Side-chain changes in a nanobody designed against an AraC family ligand-binding domain

The binder covers a surface of loops and neighbouring strands on an AraC family ligand binding domain-containing protein from Lentilactobacillus kisonensis. All binding labels here derive from predicted structures, so neither structures nor outcomes are measured.

Target sequence: MEDHYISISCLPLPTFIQGGYAIFEPGENHPNRNDLQYFLLIFIVKGQLFISEDGENYTINANEMFILLPRHHHYSWKPTETQTEYYWVHFSITGKWVQAKEPVKVGSEIDIPTLHYFTPTVTMYLKKETVLYQ

Starting nanobody (VHH): QVQLQESGGGLVQPGGSLRLSCAASGRIRSDDNASWFRQAPGKEREFVAVAFGNGGGTFYADSVQGRFTVSRDDAKNTVYLQMNSLKPEDTAVYYCAIMRWLPGDDFERYWGQGTQVTVSS

Structure prediction before any mutation:
Amino acid sequence: MEDHYISISCLPLPTFIQGGYAIFEPGENHPNRNDLQYFLLIFIVKGQLFISEDGENYTINANEMFILLPRHHHYSWKPTETQTEYYWVHFSITGKWVQAKEPVKVGSEIDIPTLHYFTPTVTMYLKKETVLYQ
Amino acid sequence: QVQLQESGGGLVQPGGSLRLSCAASGRIRSDDNASWFRQAPGKEREFVAVAFGNGGGTFYADSVQGRFTVSRDDAKNTVYLQMNSLKPEDTAVYYCAIMRWLPGDDFERYWGQGTQVTVSS
């Protein structure tokens, strides 16, 4: 898989919808959906997930974070092979965002000095898949 | 809540067959996953087979592939496991399980009481 970025306008900020922790036994799978209106962030603690998005297959390993797009088709292209534990988060982006091979500025650069704005850009850059190093 | 009760276990000779049934107290939803697990004495519970919801097909542990068949009868709220060509290694308590999706990516899992299968001469 080529590295991809999800570039997100910080105005308005992303909105948390729901989160949880899942423990899958071997032979279990992630839901098959094509109409989820939220982004889905997955962080694998143990085991693996085998997720397809729009026909592209991904293997998401322990210590990896992965982001699925709203309203795209995702499903498990095979079930888990070992006990698999992961966190998941649904979040909403009402501002501009784009997925591309490279980071893309999508936020507005409004400098308001009297407000002491601590974020000089309004674009947040997330990798589609991130390996978390200790 | 779903209560599950397995039946059909027993003593069988190697090479024989058994059919396990799992009756649910409530309706099994079309999007539920229905699965079988087993546990031999002194060992951890292990996956056997699953029938995925919404026509997602079936999946089997390598140790039973080609010998066991999982199925469901929604009209009878029952899950089945057909076990053919049984081996002594298949001796275990067999458990039925239902995985039910909740809002978000949450789910609940329900376990049956178990039924003993013994494969011995």

Numbering is sequential along each chain, not by an antibody scheme. Each candidate is built on and compared with the current lead, initially the starting nanobody.

Candidate 1 is F52H/N54S, in CDR2. Phe52 rests against target Asn29 and Pro79, while Asn54 has no stable partner. The predicted annotation is affinity-neutral, and the current lead stays. His52 keeps that packing and hydrogen-bonds to the backbone of target Gly27, so histidine appears tolerated.

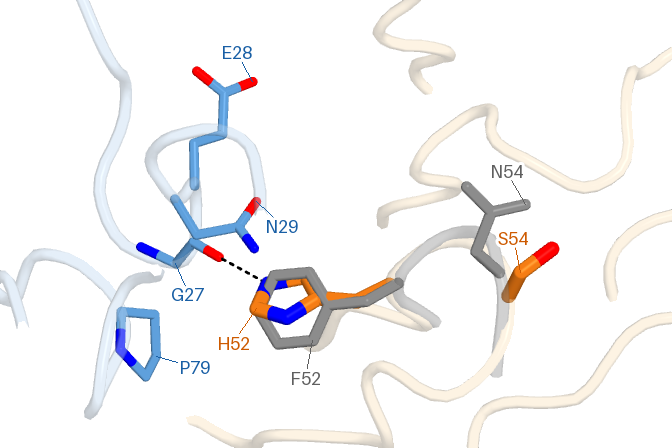
F52H/N54S near target Gly27, Asn29 and Pro79, with old side chains gray, new ones orange and target residues blue. Each close-up shows one of several predicted models, with close polar atoms joined by dashes; the text counts only contacts that most of the models share.

Candidate 2 is F59Y/M99A/D105M. Phe59 contacts target Pro79, and Met99 target Phe24 and Glu28. Asp105, in CDR3, forms a salt bridge with target Arg33, hydrogen-bonds to His30 and His90, and lies against Leu40 and Trp88. In this binder, the changes are predicted to impair binding severely. No reliable pose emerges, but losing the charge that pairs with the arginine is a plausible cause.

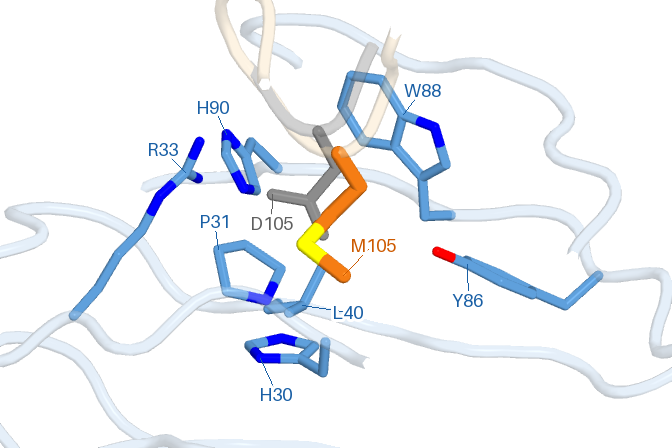
D105M near target His30, Arg33 and His90.

Candidate 3, V50L/D105E/F107M, alters the same aspartate, along with Val50, which grazes target Gly27, and Phe107, which covers target Ala22 and Phe24. Were the binder to adopt it, a loss of binding would be expected. Glu105 retains the aspartate's partners, Leu50 reaches target Pro79, and Met107 loses target Ala22. Altered packing at 50 or 107 seems the likelier cost.

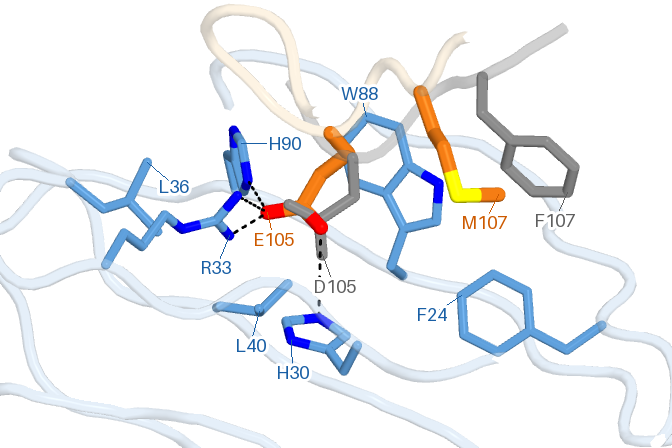
D105E/F107M near target Phe24, Arg33 and Trp88.

Candidate 4 is M99F/W101F/P103L, all in CDR3. Met99 contacts target Phe24 and Glu28, Trp101 lies on target His30 and Pro31, and Pro103 brushes target Gln18. The computed call is weakened binding relative to the current lead. Phe101 preserves the tryptophan's contacts and Leu103 remains peripheral, but Phe99 loses target Phe24, perhaps because a rigid ring fits less well than flexible methionine.

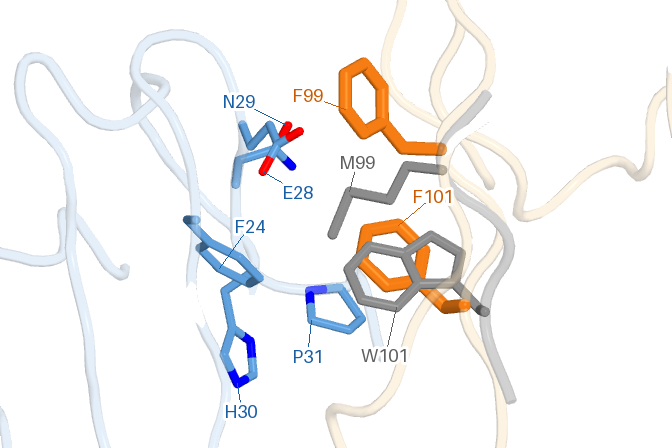
M99F/W101F near target Phe24, Glu28 and Pro31.

Candidate 5, V50L/P103S/F107W, replaces the residues that skim target Gly27 and Gln18 and the ring over target Ala22 and Phe24. This variant is a weaker predicted binder. Ser103 gains a hydrogen bond to target Gln18, but Trp107 misses target Ala22, and Leu50 again meets target Pro79 as the binder's Phe52 leaves it. The parallel with candidate 3 suggests disturbed packing.

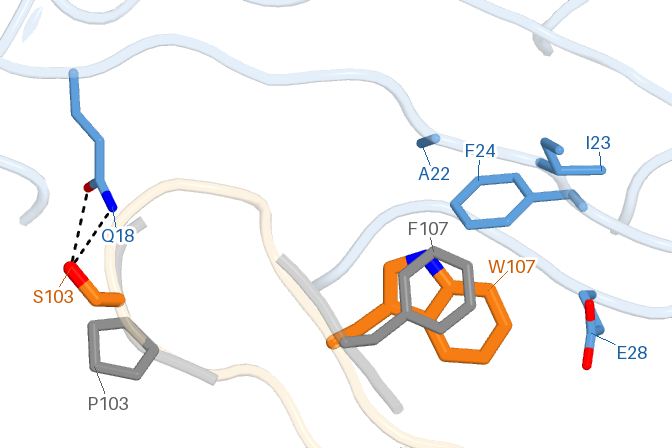
P103S/F107W near target Gln18, Ala22 and Phe24.

Candidate 6, F52L/F59Y/D105S, changes both rings on target Pro79 and the acid paired with target Arg33. The modelled complex forms much less readily. Leu52 holds only target Asn29, while Tyr59 adds target Lys78. Ser105 hydrogen-bonds to target Arg33 and His90, which probably cannot make up for the salt bridge.

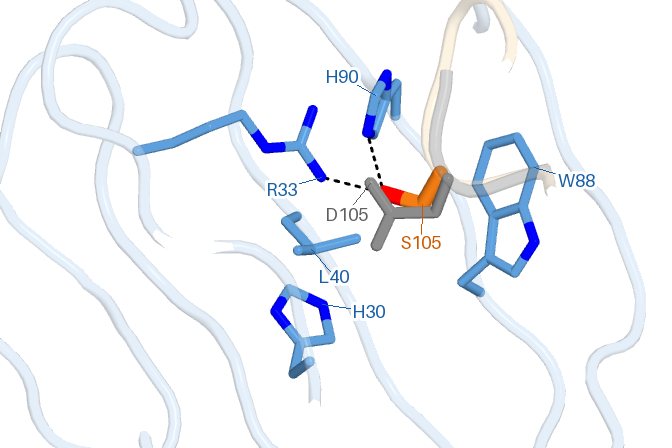
D105S near target Arg33, Trp88 and His90.

Candidate 7 is W101S/D105V/D106K. Trp101 covers target His30 and Pro31, Asp105 pairs with target Arg33, and Asp106 leans on target Trp88. The prediction is strongly affinity-reducing. The binder cannot be placed with confidence, although removing both acids and adding lysine plausibly disfavors an approach to the arginine.

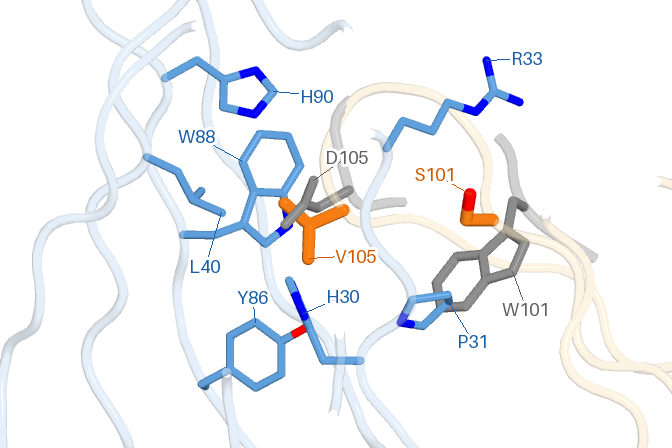
W101S/D105V near target His30, Pro31 and Arg33.

Candidate 8 is F52N/R109N. Phe52 contacts target Asn29 and Pro79, while Arg109 bonds to the backbone of target Ile23 and forms a salt bridge with Glu28. Introducing the pair greatly impairs predicted binding. The pose is uncertain, but asparagine offers neither a ring's surface nor arginine's reach and charge, and either loss could matter.

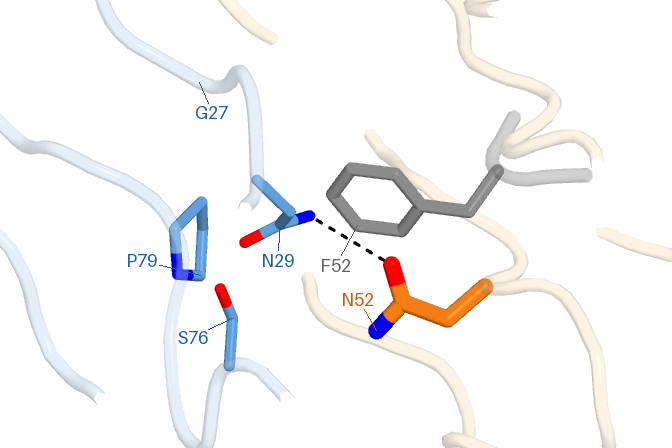
F52N near target Asn29, Ser76 and Pro79.

Candidate 9 is N33T/W101I/D105E. Asn33, in CDR1, hydrogen-bonds to target Asn29, Trp101 covers target His30 and Pro31, and Asp105 engages target His30, Arg33 and His90. Adopting these changes would improve binding, according to the prediction, and the candidate becomes the current lead. The pose shifts, letting the Gly53 backbone bond to target Asn32. Thr33 keeps its predecessor's bond, Ile101 retains target Pro31, and Glu105 adds packing against target His90. The longer acid may suit the shifted pose, though no change is isolated.

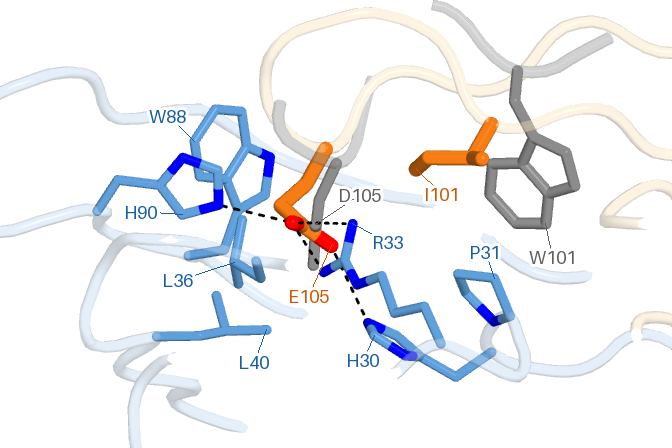
W101I/D105E near target Pro31, Arg33 and His90.

Candidate 10 is N54S/E105D. Asn54 now bonds to the backbone of target Asn32, and Glu105 engages target His30, Arg33 and His90. Computed binding is weakened relative to the current lead. Ser54 merely rests on target Asn32, and Asp105 keeps the salt bridge but exchanges target His90 for Tyr86. Shorter reach at either position may be responsible.

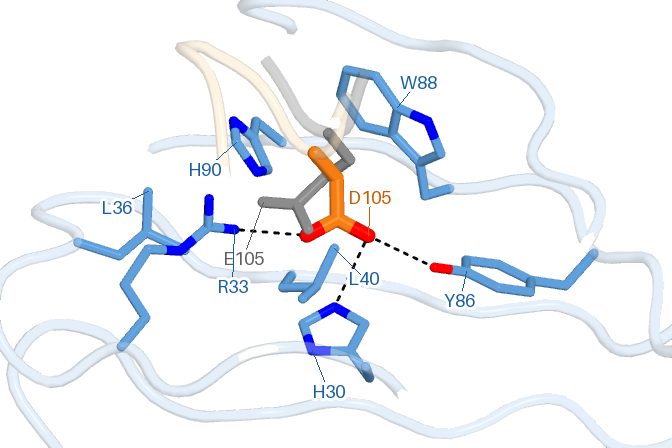
E105D near target Arg33, Tyr86 and His90.

Candidate 11 is F59V/L102T/P103S. Phe59 lies against target Lys78 and Pro79, whereas Leu102 and Pro103 make no lasting contact. The variant is a stronger predicted binder and becomes the current lead. Ser103 hydrogen-bonds to target Gln18, Val59 makes only glancing contact, and Phe52 gains target Asn32 and Tyr75. The new bond may help, although it does not rescue candidate 5.

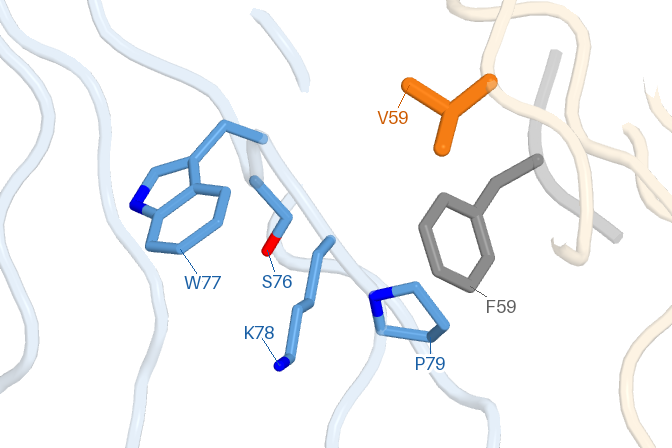
F59V near target Ser76 through Pro79.

Candidate 12 is M99G/I101F/R109I. Met99 contacts target Glu28 and Pro31, Ile101 target Pro31 and Arg33, and Arg109 target Ile23 and Glu28. The complex is predicted to form far less readily. No dependable pose results; stripping both packing and a charge partner from target Glu28 is a possible explanation.

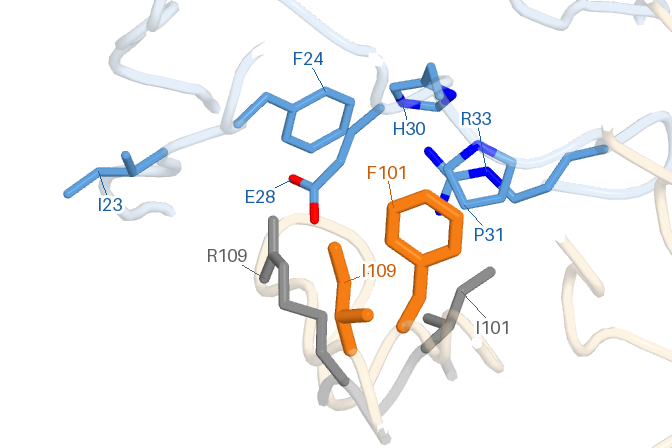
I101F/R109I, laid onto the earlier design's pose, near target Ile23, Glu28 and Pro31.

Candidate 13 is N54S/V59F. Asn54 only brushes target Asn32, and Val59 skims target Ser76 through Pro79. The computed annotation is strongly affinity-reducing. Phe59 regains target Lys78 and Pro79, while Phe52 loses target Asn32 and Tyr75. The rings may compete, but the contacts do not explain so large a drop.

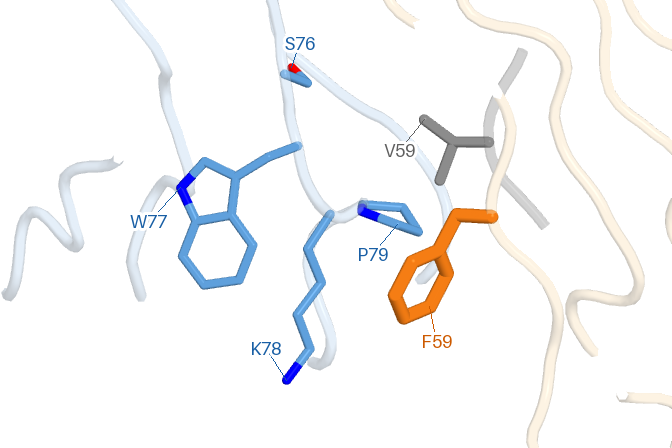
V59F near target Lys78 and Pro79.

Candidate 14 is T33I/G53R/S103A. Thr33 grazes target Pro31, the Gly53 backbone bonds to target Asn32, and Ser103 bonds to target Gln18. Together the changes are expected to impair binding. Ile33 settles against target Pro31, but Arg53 and Ala103 lose those hydrogen bonds, which likely outweighs the added packing.

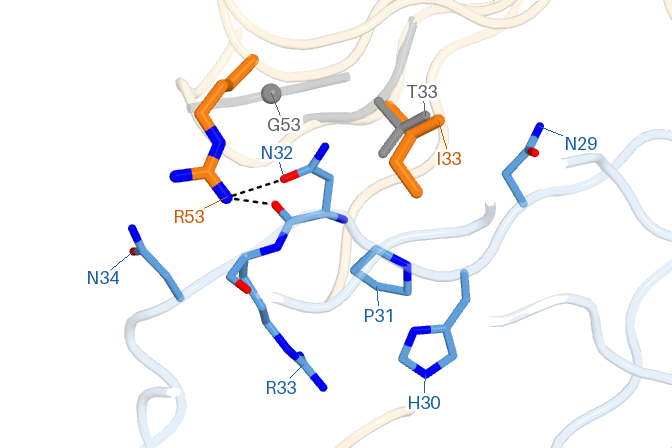
T33I/G53R near target Pro31, Asn32 and Arg33.

Candidate 15 is F52Y/M99D/I101V. Phe52 nestles among target Asn29, Pro31, Asn32, Tyr75 and Ser76. Met99 contacts target Glu28 and Pro31, and Ile101 target Pro31 and Arg33. Were the binder to take these changes on, the predicted result would be a large loss of binding. The pose shifts: Tyr52 bonds to target Asn29, Val101 keeps target Pro31, and Asp99 loses the methionine's packing, possibly repelled by target Glu28.

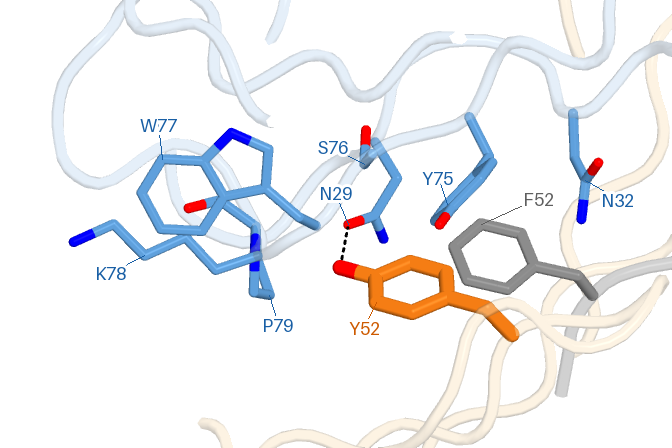
F52Y near target Asn29, Ser76 and Lys78.

Candidate 16, F52H/V59Y, changes that same nestled ring and the valine skimming target Ser76 through Pro79. The modelled complex forms more readily, making this the current lead. His52 contacts target Asn29 and Tyr75 and bonds to the Ser76 backbone, Tyr59 covers target Lys78 and Pro79, and Glu105 regains target His90. A compact, polar ring at 52 may accommodate an aromatic neighbour better than phenylalanine does.

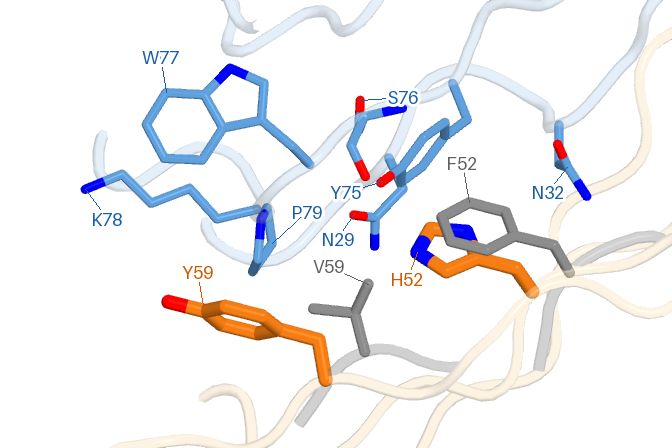
F52H/V59Y near target Tyr75, Ser76, Lys78 and Pro79.

Candidate 17 is T33S/E105S. Thr33 lightly touches target Asn29 and Pro31, and Glu105 engages target His30, Arg33, Leu40, Trp88 and His90. This variant is a far weaker predicted binder. Ser33 stays marginal, while Ser105 bonds to target Arg33 and His90 without a salt bridge. As in candidate 6, hydrogen bonds alone appear insufficient.

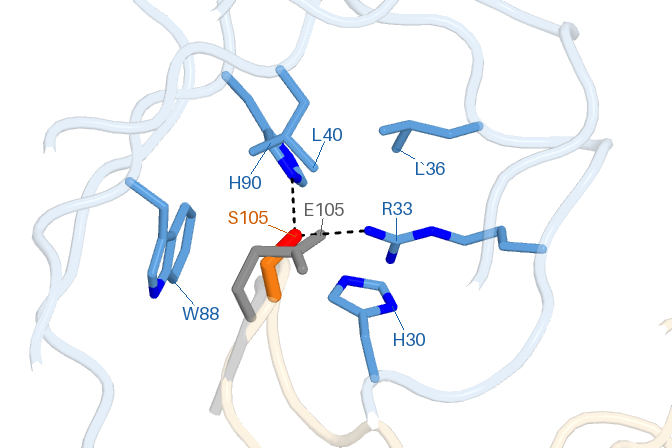
E105S near target His30, Arg33 and His90.

The best design overall is candidate 16, which carries N33T/F52H/F59Y/W101I/L102T/P103S/D105E relative to the start. Its interface is confidently modelled, and its predicted binding is far better than the starting nanobody's.

Final sequence: QVQLQESGGGLVQPGGSLRLSCAASGRIRSDDTASWFRQAPGKEREFVAVAHGNGGGTYYADSVQGRFTVSRDDAKNTVYLQMNSLKPEDTAVYYCAIMRITSGEDFERYWGQGTQVTVSS

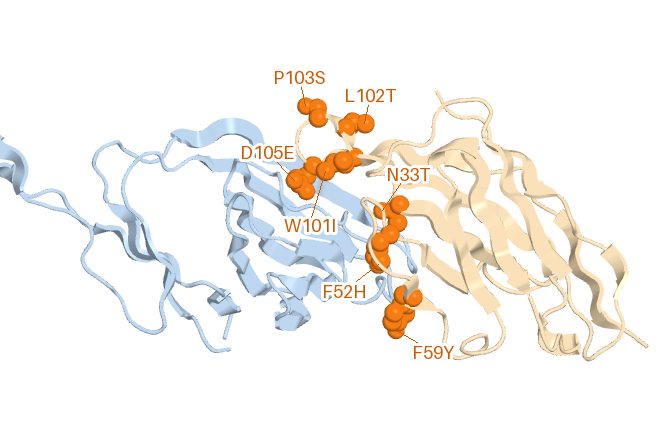
The final complex, with the target pale blue, the binder pale orange and side chains that differ from the start as orange spheres.

The predictions most consistently favor an acid at binder position 105, facing target His30, Arg33 and His90, with glutamate apparently preferred in the later pose. Elsewhere in CDR3 they favor Arg109 opposite target Glu28, a small hydrogen-bonding residue at 103 for target Gln18, and nonpolar Met99, Ile101 and Phe107 over the patch around target Phe24 and Pro31. In CDR2 they favor His52 together with Tyr59 along target Tyr75 to Pro79, and Gly53 and Asn54 bonded to target Asn32. Framework Phe37 and Phe47 add aromatic packing at target Gly27.

The predictions disfavor candidates that neutralize binder position 105, replace Met99, Phe107 or Arg109, or enlarge Val50 or Gly53. Because every candidate combines changes, each preference for a single position remains an inference.